Biochemist: The target is an Alphaproteobacteria glycosyl transferase family 28 C-terminal domain-containing protein: MGASCNIRGAGFSRVSHMIFVVVGTQLPFDRLIRAVDSWCAQSGRGQEVFGQVGRIGPKNYTPQHFEWGGMLDADVFQDKITGADMIVGHAGMGSIITAMSLAKPIVILPRRAHLGEHRNDHQFATVKRLGMRPGIFPAMTEQDLPGLIDQLVDGGYQEGSAKISSFAQDRLIGTVRDFIHGSKL

The starting design is a 70-residue minibinder: MSEYESAERELIDIVLEQLRDETGDKYDGVIPAIREILLRAPDEKLFSTIEKVFAKVGVSQKVIDEVIYA

A model of the two together, with the target as the first chain:
Amino acid sequence: MGASCNIRGAGFSRVSHMIFVVVGTQLPFDRLIRAVDSWCAQSGRGQEVFGQVGRIGPKNYTPQHFEWGGMLDADVFQDKITGADMIVGHAGMGSIITAMSLAKPIVILPRRAHLGEHRNDHQFATVKRLGMRPGIFPAMTEQDLPGLIDQLVDGGYQEGSAKISSFAQDRLIGTVRDFIHGSKL
Amino acid sequence: MSEYESAERELIDIVLEQLRDETGDKYDGVIPAIREILLRAPDEKLFSTIEKVFAKVGVSQKVIDEVIYA
Repeated sequence: MGASCNIRGAGFSRVSHMIFVVVGTQLPFDRLIRAVDSWCAQSGRGQEVFGQVGRIGPKNYTPQHFEWGGMLDADVFQDKITGADMIVGHAGMGSIITAMSLAKPIVILPRRAHLGEHRNDHQFATVKRLGMRPGIFPAMTEQDLPGLIDQLVDGGYQEGSAKISSFAQDRLIGTVRDFIHGSKL
Repeated sequence: MSEYESAERELIDIVLEQLRDETGDKYDGVIPAIREILLRAPDEKLFSTIEKVFAKVGVSQKVIDEVIYA
């Protein structure tokens, strides 16, 4: 498991991780990162996680149980997000749109203004507006994250009680893609 | 109209709402045109199209970062 994941070459671009964590590139998001790190510690699955954690400073939480970078070059970011099976992230529109265009399920935790995480509550409003959609799994607080991650990791996402499998995910991607590009086919 | 078309419209409308929250009414006159451009974007290019269109109409990179990357 671990030895093949760290083949040297152009850095870590050839290593796939099941979970890609994204918080954007500017603001740290300690509440999210700490919750993911705690899940890694308890599950023992930190080697399956890679995170872009933003510009963290000495007072920010530093992940202890999964591999991370602060800001990724665009091609590295694209490789990581494309190679992942699922995304865990802030509720930023760029991250959500990217996950949906790649048909990757995303768990989103909104930044909150009263916690000093953002200057407004746009992400909370986003979660409330989008959280009912296929492939989008809202965590209203960080306490929701472990359960949501477990559901997706175990293949246990269900619309109701059904799991999302690789085949079902491919069918969903095809349906959305065919609809969007259907006039060309 | 299908569920998928409704979902895309909602994503686009959220982005435009956040632009307005950051810039006030500065871009209200071009919002309908921006919306039409975004509605026609292929799904896999929506993110880059938002960025390009915002830049083209003069939205600062600071605001683009707030709406898309923050």

Where do they meet?

Structural biologist: Binder helices 1 and 3 lie against a largely hydrophobic target patch including M93, I96, I97, M100 and L130, bordered by R119, R129 and R133. Helix 4 reaches target G94 and H118. All binding effects here are computed estimates that experiments would have to confirm.

Biochemist: What does the first trial, binder substitution L46→S, do?

Structural biologist: L46, in helix 3, rests against target I97. Serine is predicted to impair binding. No reliable pose emerges, but a small polar side chain probably covers that isoleucine poorly.

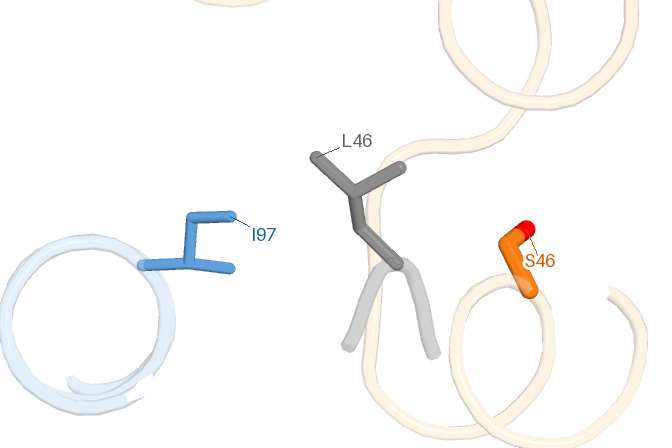
L46→S beside target I97, with the old side chain gray, the new one orange and target residues blue. Throughout, dashed lines are the polar contacts of just the one model drawn; the text follows the consensus of the predictions, so the two can differ.

Biochemist: And V67→F, in helix 4?

Structural biologist: V67 only grazes target M93. The variant ranks far worse and cannot be placed with confidence. Losing so light a contact hardly explains that; perhaps the ring has no room.

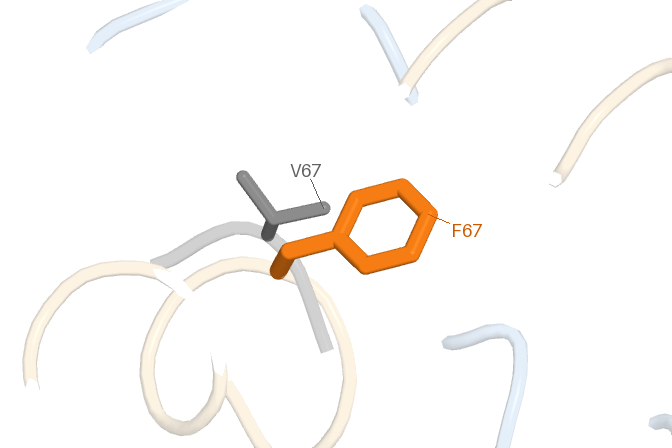
V67→F, with no target residue near enough to draw.

Biochemist: What about reversing a charge with E22→R?

Structural biologist: E22, in helix 1, forms a salt bridge with target R119. Predicted affinity is lower with arginine. The pose is uncertain, but an attraction has presumably become a repulsion.

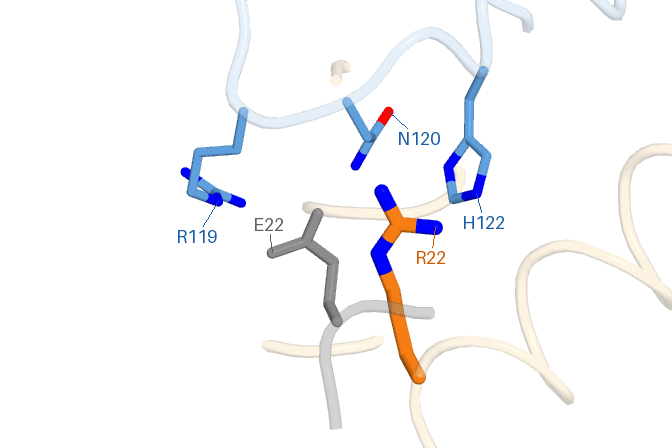
E22→R with target R119, N120 and H122.

Biochemist: How does Y4→I fare?

Structural biologist: Y4, early in helix 1, has no consistent target partner. The substitution is predicted to be neutral and is not kept. Isoleucine touches target D170, but a charged partner probably offers a hydrocarbon side chain little.

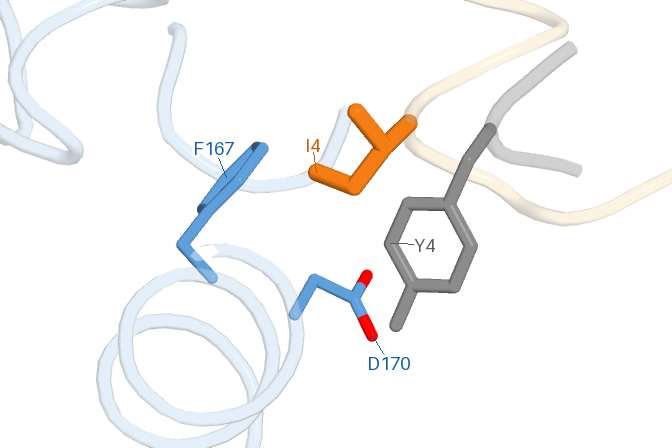
Y4→I with target F167 and D170.

Biochemist: And E10→Y, further along that helix?

Structural biologist: E10 lies against target R129 and forms salt bridges with it and R133. Tyrosine is computed to be unfavorable. There is no dependable pose, though losing the negative charge beside those arginines is a plausible cause.

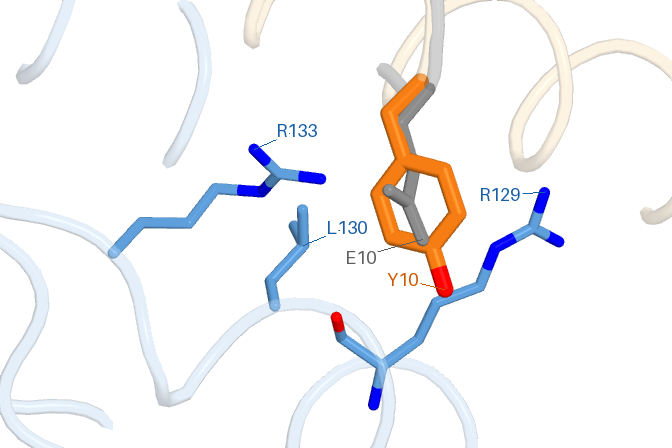
E10→Y with target R129, L130 and R133.

Biochemist: What happens with F47→L?

Structural biologist: F47, in helix 3, sits against target G94. Leucine is predicted to improve binding greatly, giving the best design so far. It keeps G94 and also reaches target I97, so a smaller, branched side chain may fit this helical surface better than a flat ring.

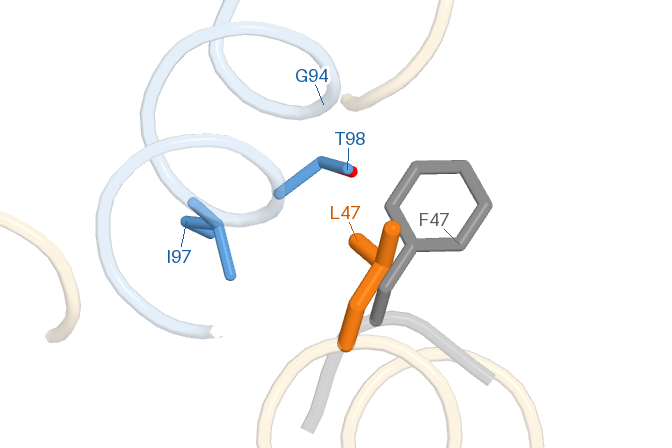
F47→L with target G94, I97 and T98.

Biochemist: With L47 carried forward, what does I14→Y do?

Structural biologist: I14, in helix 1, nestles among target M93, R129 and L130. Predicted affinity is much lower with tyrosine, and no clear pose results. The space probably cannot take a long ring with a polar tip.

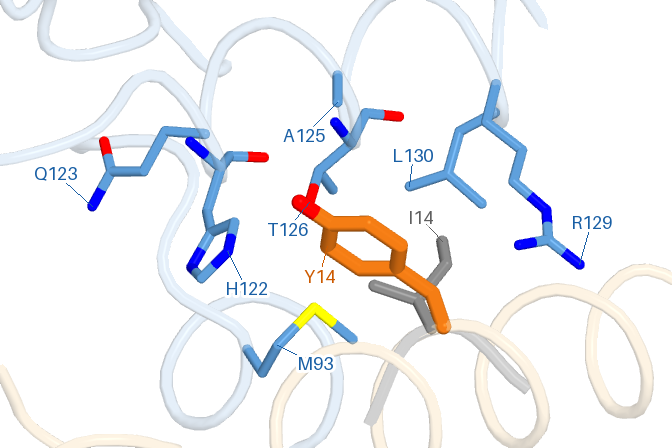
I14→Y amid target residues including M93, R129 and L130.

Biochemist: How about E10→W?

Structural biologist: In the best design so far, E10 leans on target R129 and pairs with its charge. Tryptophan ranks worse. It still touches R129, but the salt bridge goes, binder L11 loses target I96 and I97, and binder E3 loses target P134. As with tyrosine, a ring seems a poor replacement for the carboxylate.

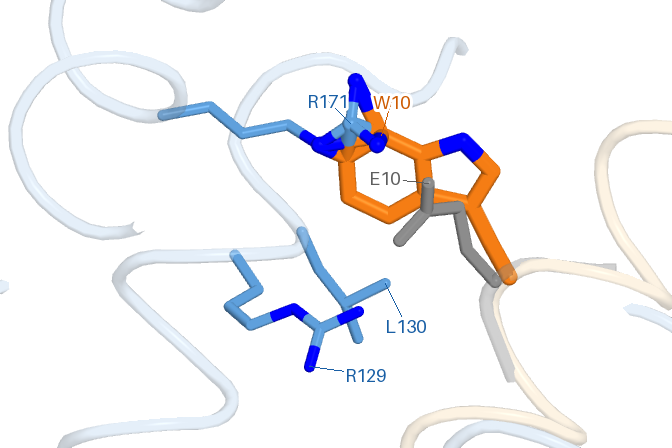
E10→W with target R129, L130 and R171.

Biochemist: And Y4→T?

Structural biologist: Y4 still lacks a stable target contact, and predicted affinity is about unchanged, so tyrosine stays. Threonine finds no partner either, while binder A7 loses touch with target R133. Position 4 appears to contribute little.

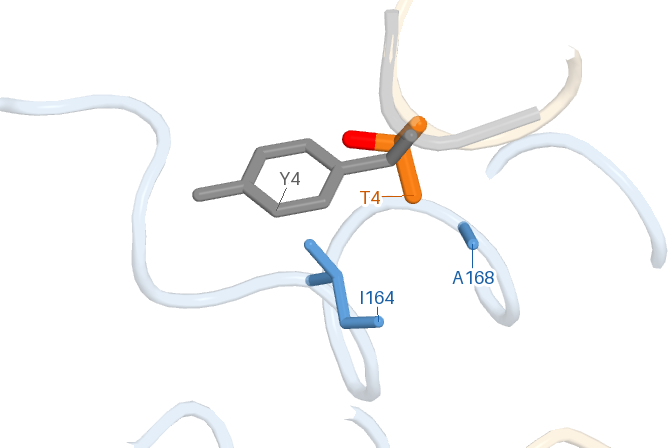
Y4→T with target I164 and A168.

Biochemist: What comes of L11→K?

Structural biologist: L11, in helix 1, is surrounded by target M93, I96, I97, M100 and L130. Lysine is predicted to be strongly deleterious. It retains only M100, and the binder shifts, bringing its E10 against target L130 and its D43 against target S101. The cost of burying a charge is the likely reason.

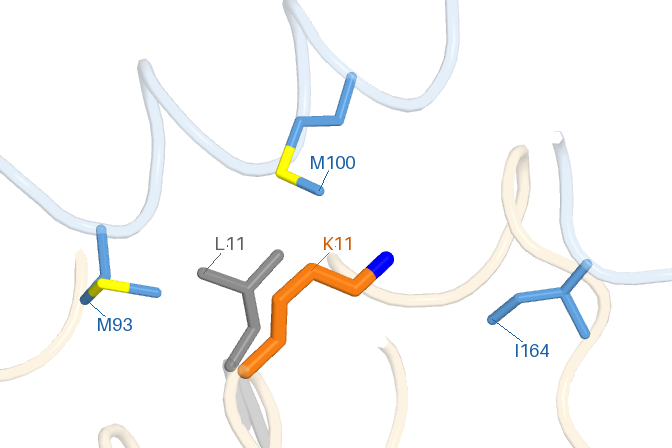
L11→K with target M93, M100 and I164.

Biochemist: What about I68→L, in helix 4?

Structural biologist: The backbone of I68 hydrogen-bonds to that of target G94. Leucine is computed to be favorable and is carried forward. The bond persists, and binder Y69 now settles against G94. Moving the side-chain branch away from the backbone may help the helix end seat itself.

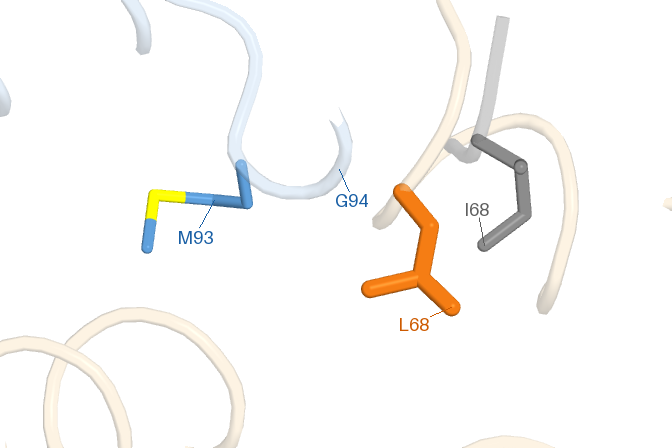
I68→L with target M93 and G94.

Biochemist: How does E5→K compare with that design?

Structural biologist: E5, in helix 1, makes a salt bridge with target R177. The variant ranks about the same and is set aside. Lysine has no lasting target contact, and the bridge from binder D43 to target R171 also disappears, suggesting that neither pair matters much.

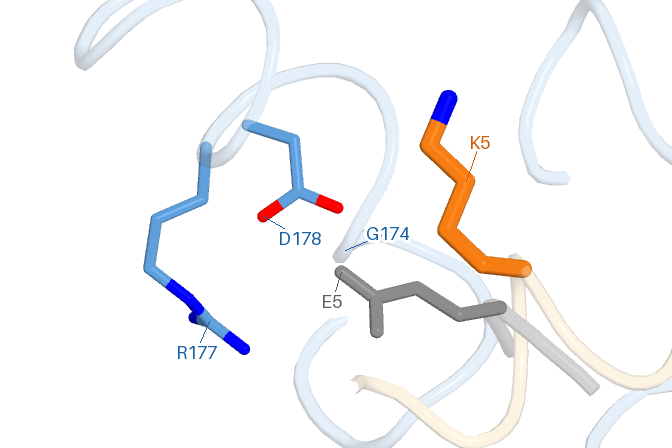
E5→K with target G174, R177 and D178.

Biochemist: And Q18→R?

Structural biologist: Q18, in helix 1, touches target H122 and hydrogen-bonds to T126. Arginine is predicted to be neutral, so glutamine remains. R18 keeps only H122. Binder A70 gains a backbone hydrogen bond to target Q123, while binder E10, D43 and E66 lose polar links to target R133, R171 and H118, respectively. These contacts do not readily explain the even result.

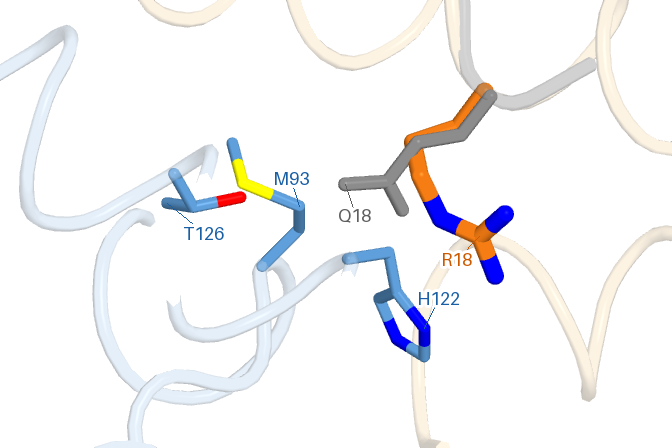
Q18→R with target M93, H122 and T126.

Biochemist: What does S6→Y do?

Structural biologist: S6, in helix 1, makes no regular contact with the target. Predicted affinity hardly moves, and serine is retained. Tyrosine likewise engages nothing, probably lying outside the interface, and the bridge from binder D43 to target R171 again drops out.

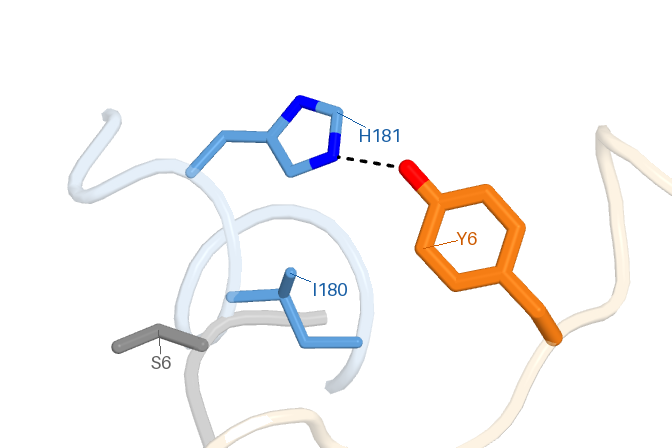
S6→Y with target I180 and H181.

Biochemist: And E8→K, on the same helix?

Structural biologist: E8 has no persistent target partner. Lysine is predicted to be beneficial and joins the best design so far. It just brushes target M100, while binder E10 loses its bridge to target R133. That leaves the gain unexplained, though altered charge balance on this acidic helix might contribute.

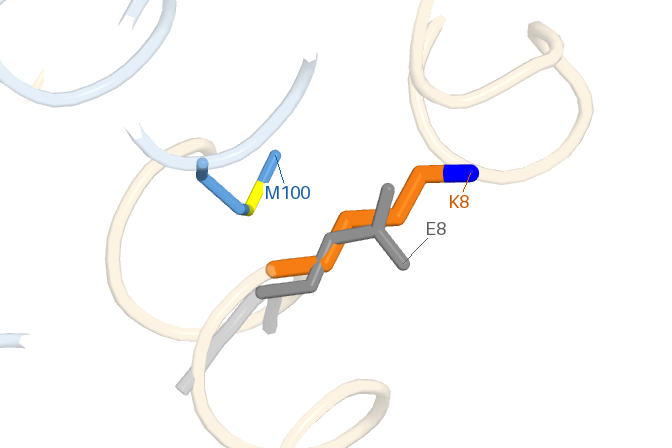
E8→K with target M100.

Biochemist: With L68 and K8 in place, how does L11→K fare?

Structural biologist: L11 still contacts target M93, I96, I97, M100 and L130. Lysine again ranks far worse. This time it holds M93, I96 and M100; binder E10 regains target R133, and binder E3 loses target P134. Keeping more neighbors apparently cannot offset a charge in hydrophobic surroundings.

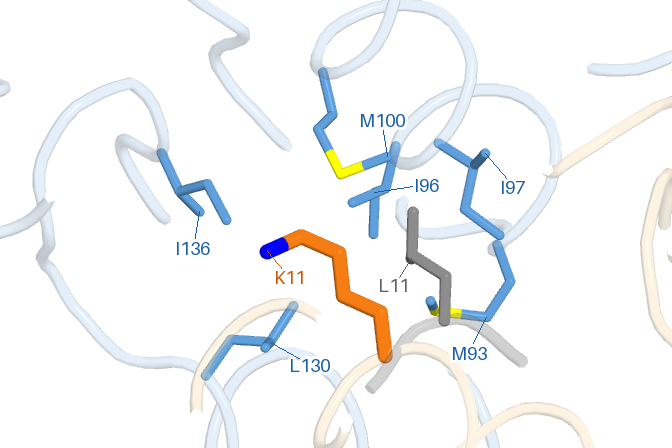
L11→K amid target residues including M93, I96, I97, M100 and L130.

Biochemist: Which design is best overall?

Structural biologist: The one combining F47→L, I68→L and E8→K, which ranks far better than the start and has a confidently predicted interface: MSEYESAKRELIDIVLEQLRDETGDKYDGVIPAIREILLRAPDEKLLSTIEKVFAKVGVSQKVIDEVLYA

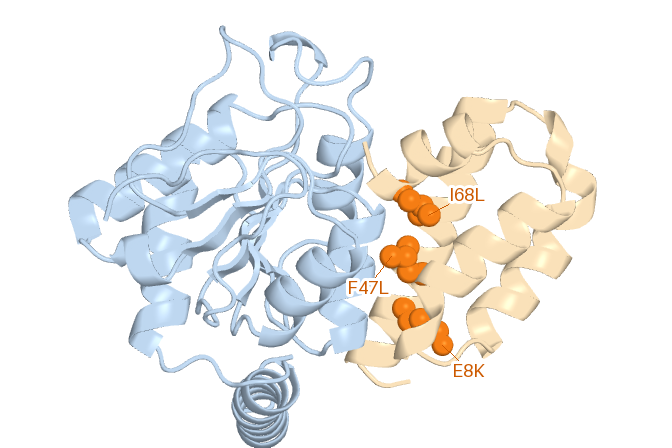
The final complex, with the target pale blue, the binder pale orange and side chains that differ from the start as orange spheres.

Biochemist: So what does this target want from a binder?

Structural biologist: The predictions favor aliphatic side chains on its hydrophobic patch: binder L11 and I14 against target M93 and L130, and binder L46 and L47 against target I97. Around these, they favor acids facing arginines, with binder E10 at target R129 and binder E22 at target R119. They also prefer leucine to isoleucine at binder position 68, whose backbone bonds to target G94, and lysine to glutamate at 8.

Binder positions 4, 5, 6 and 18 appear to tolerate the substitutions tried. The predictions argue against a charge at 11, serine at 46, arginine at 22, and aromatic rings at 10, 14, 47 or 67.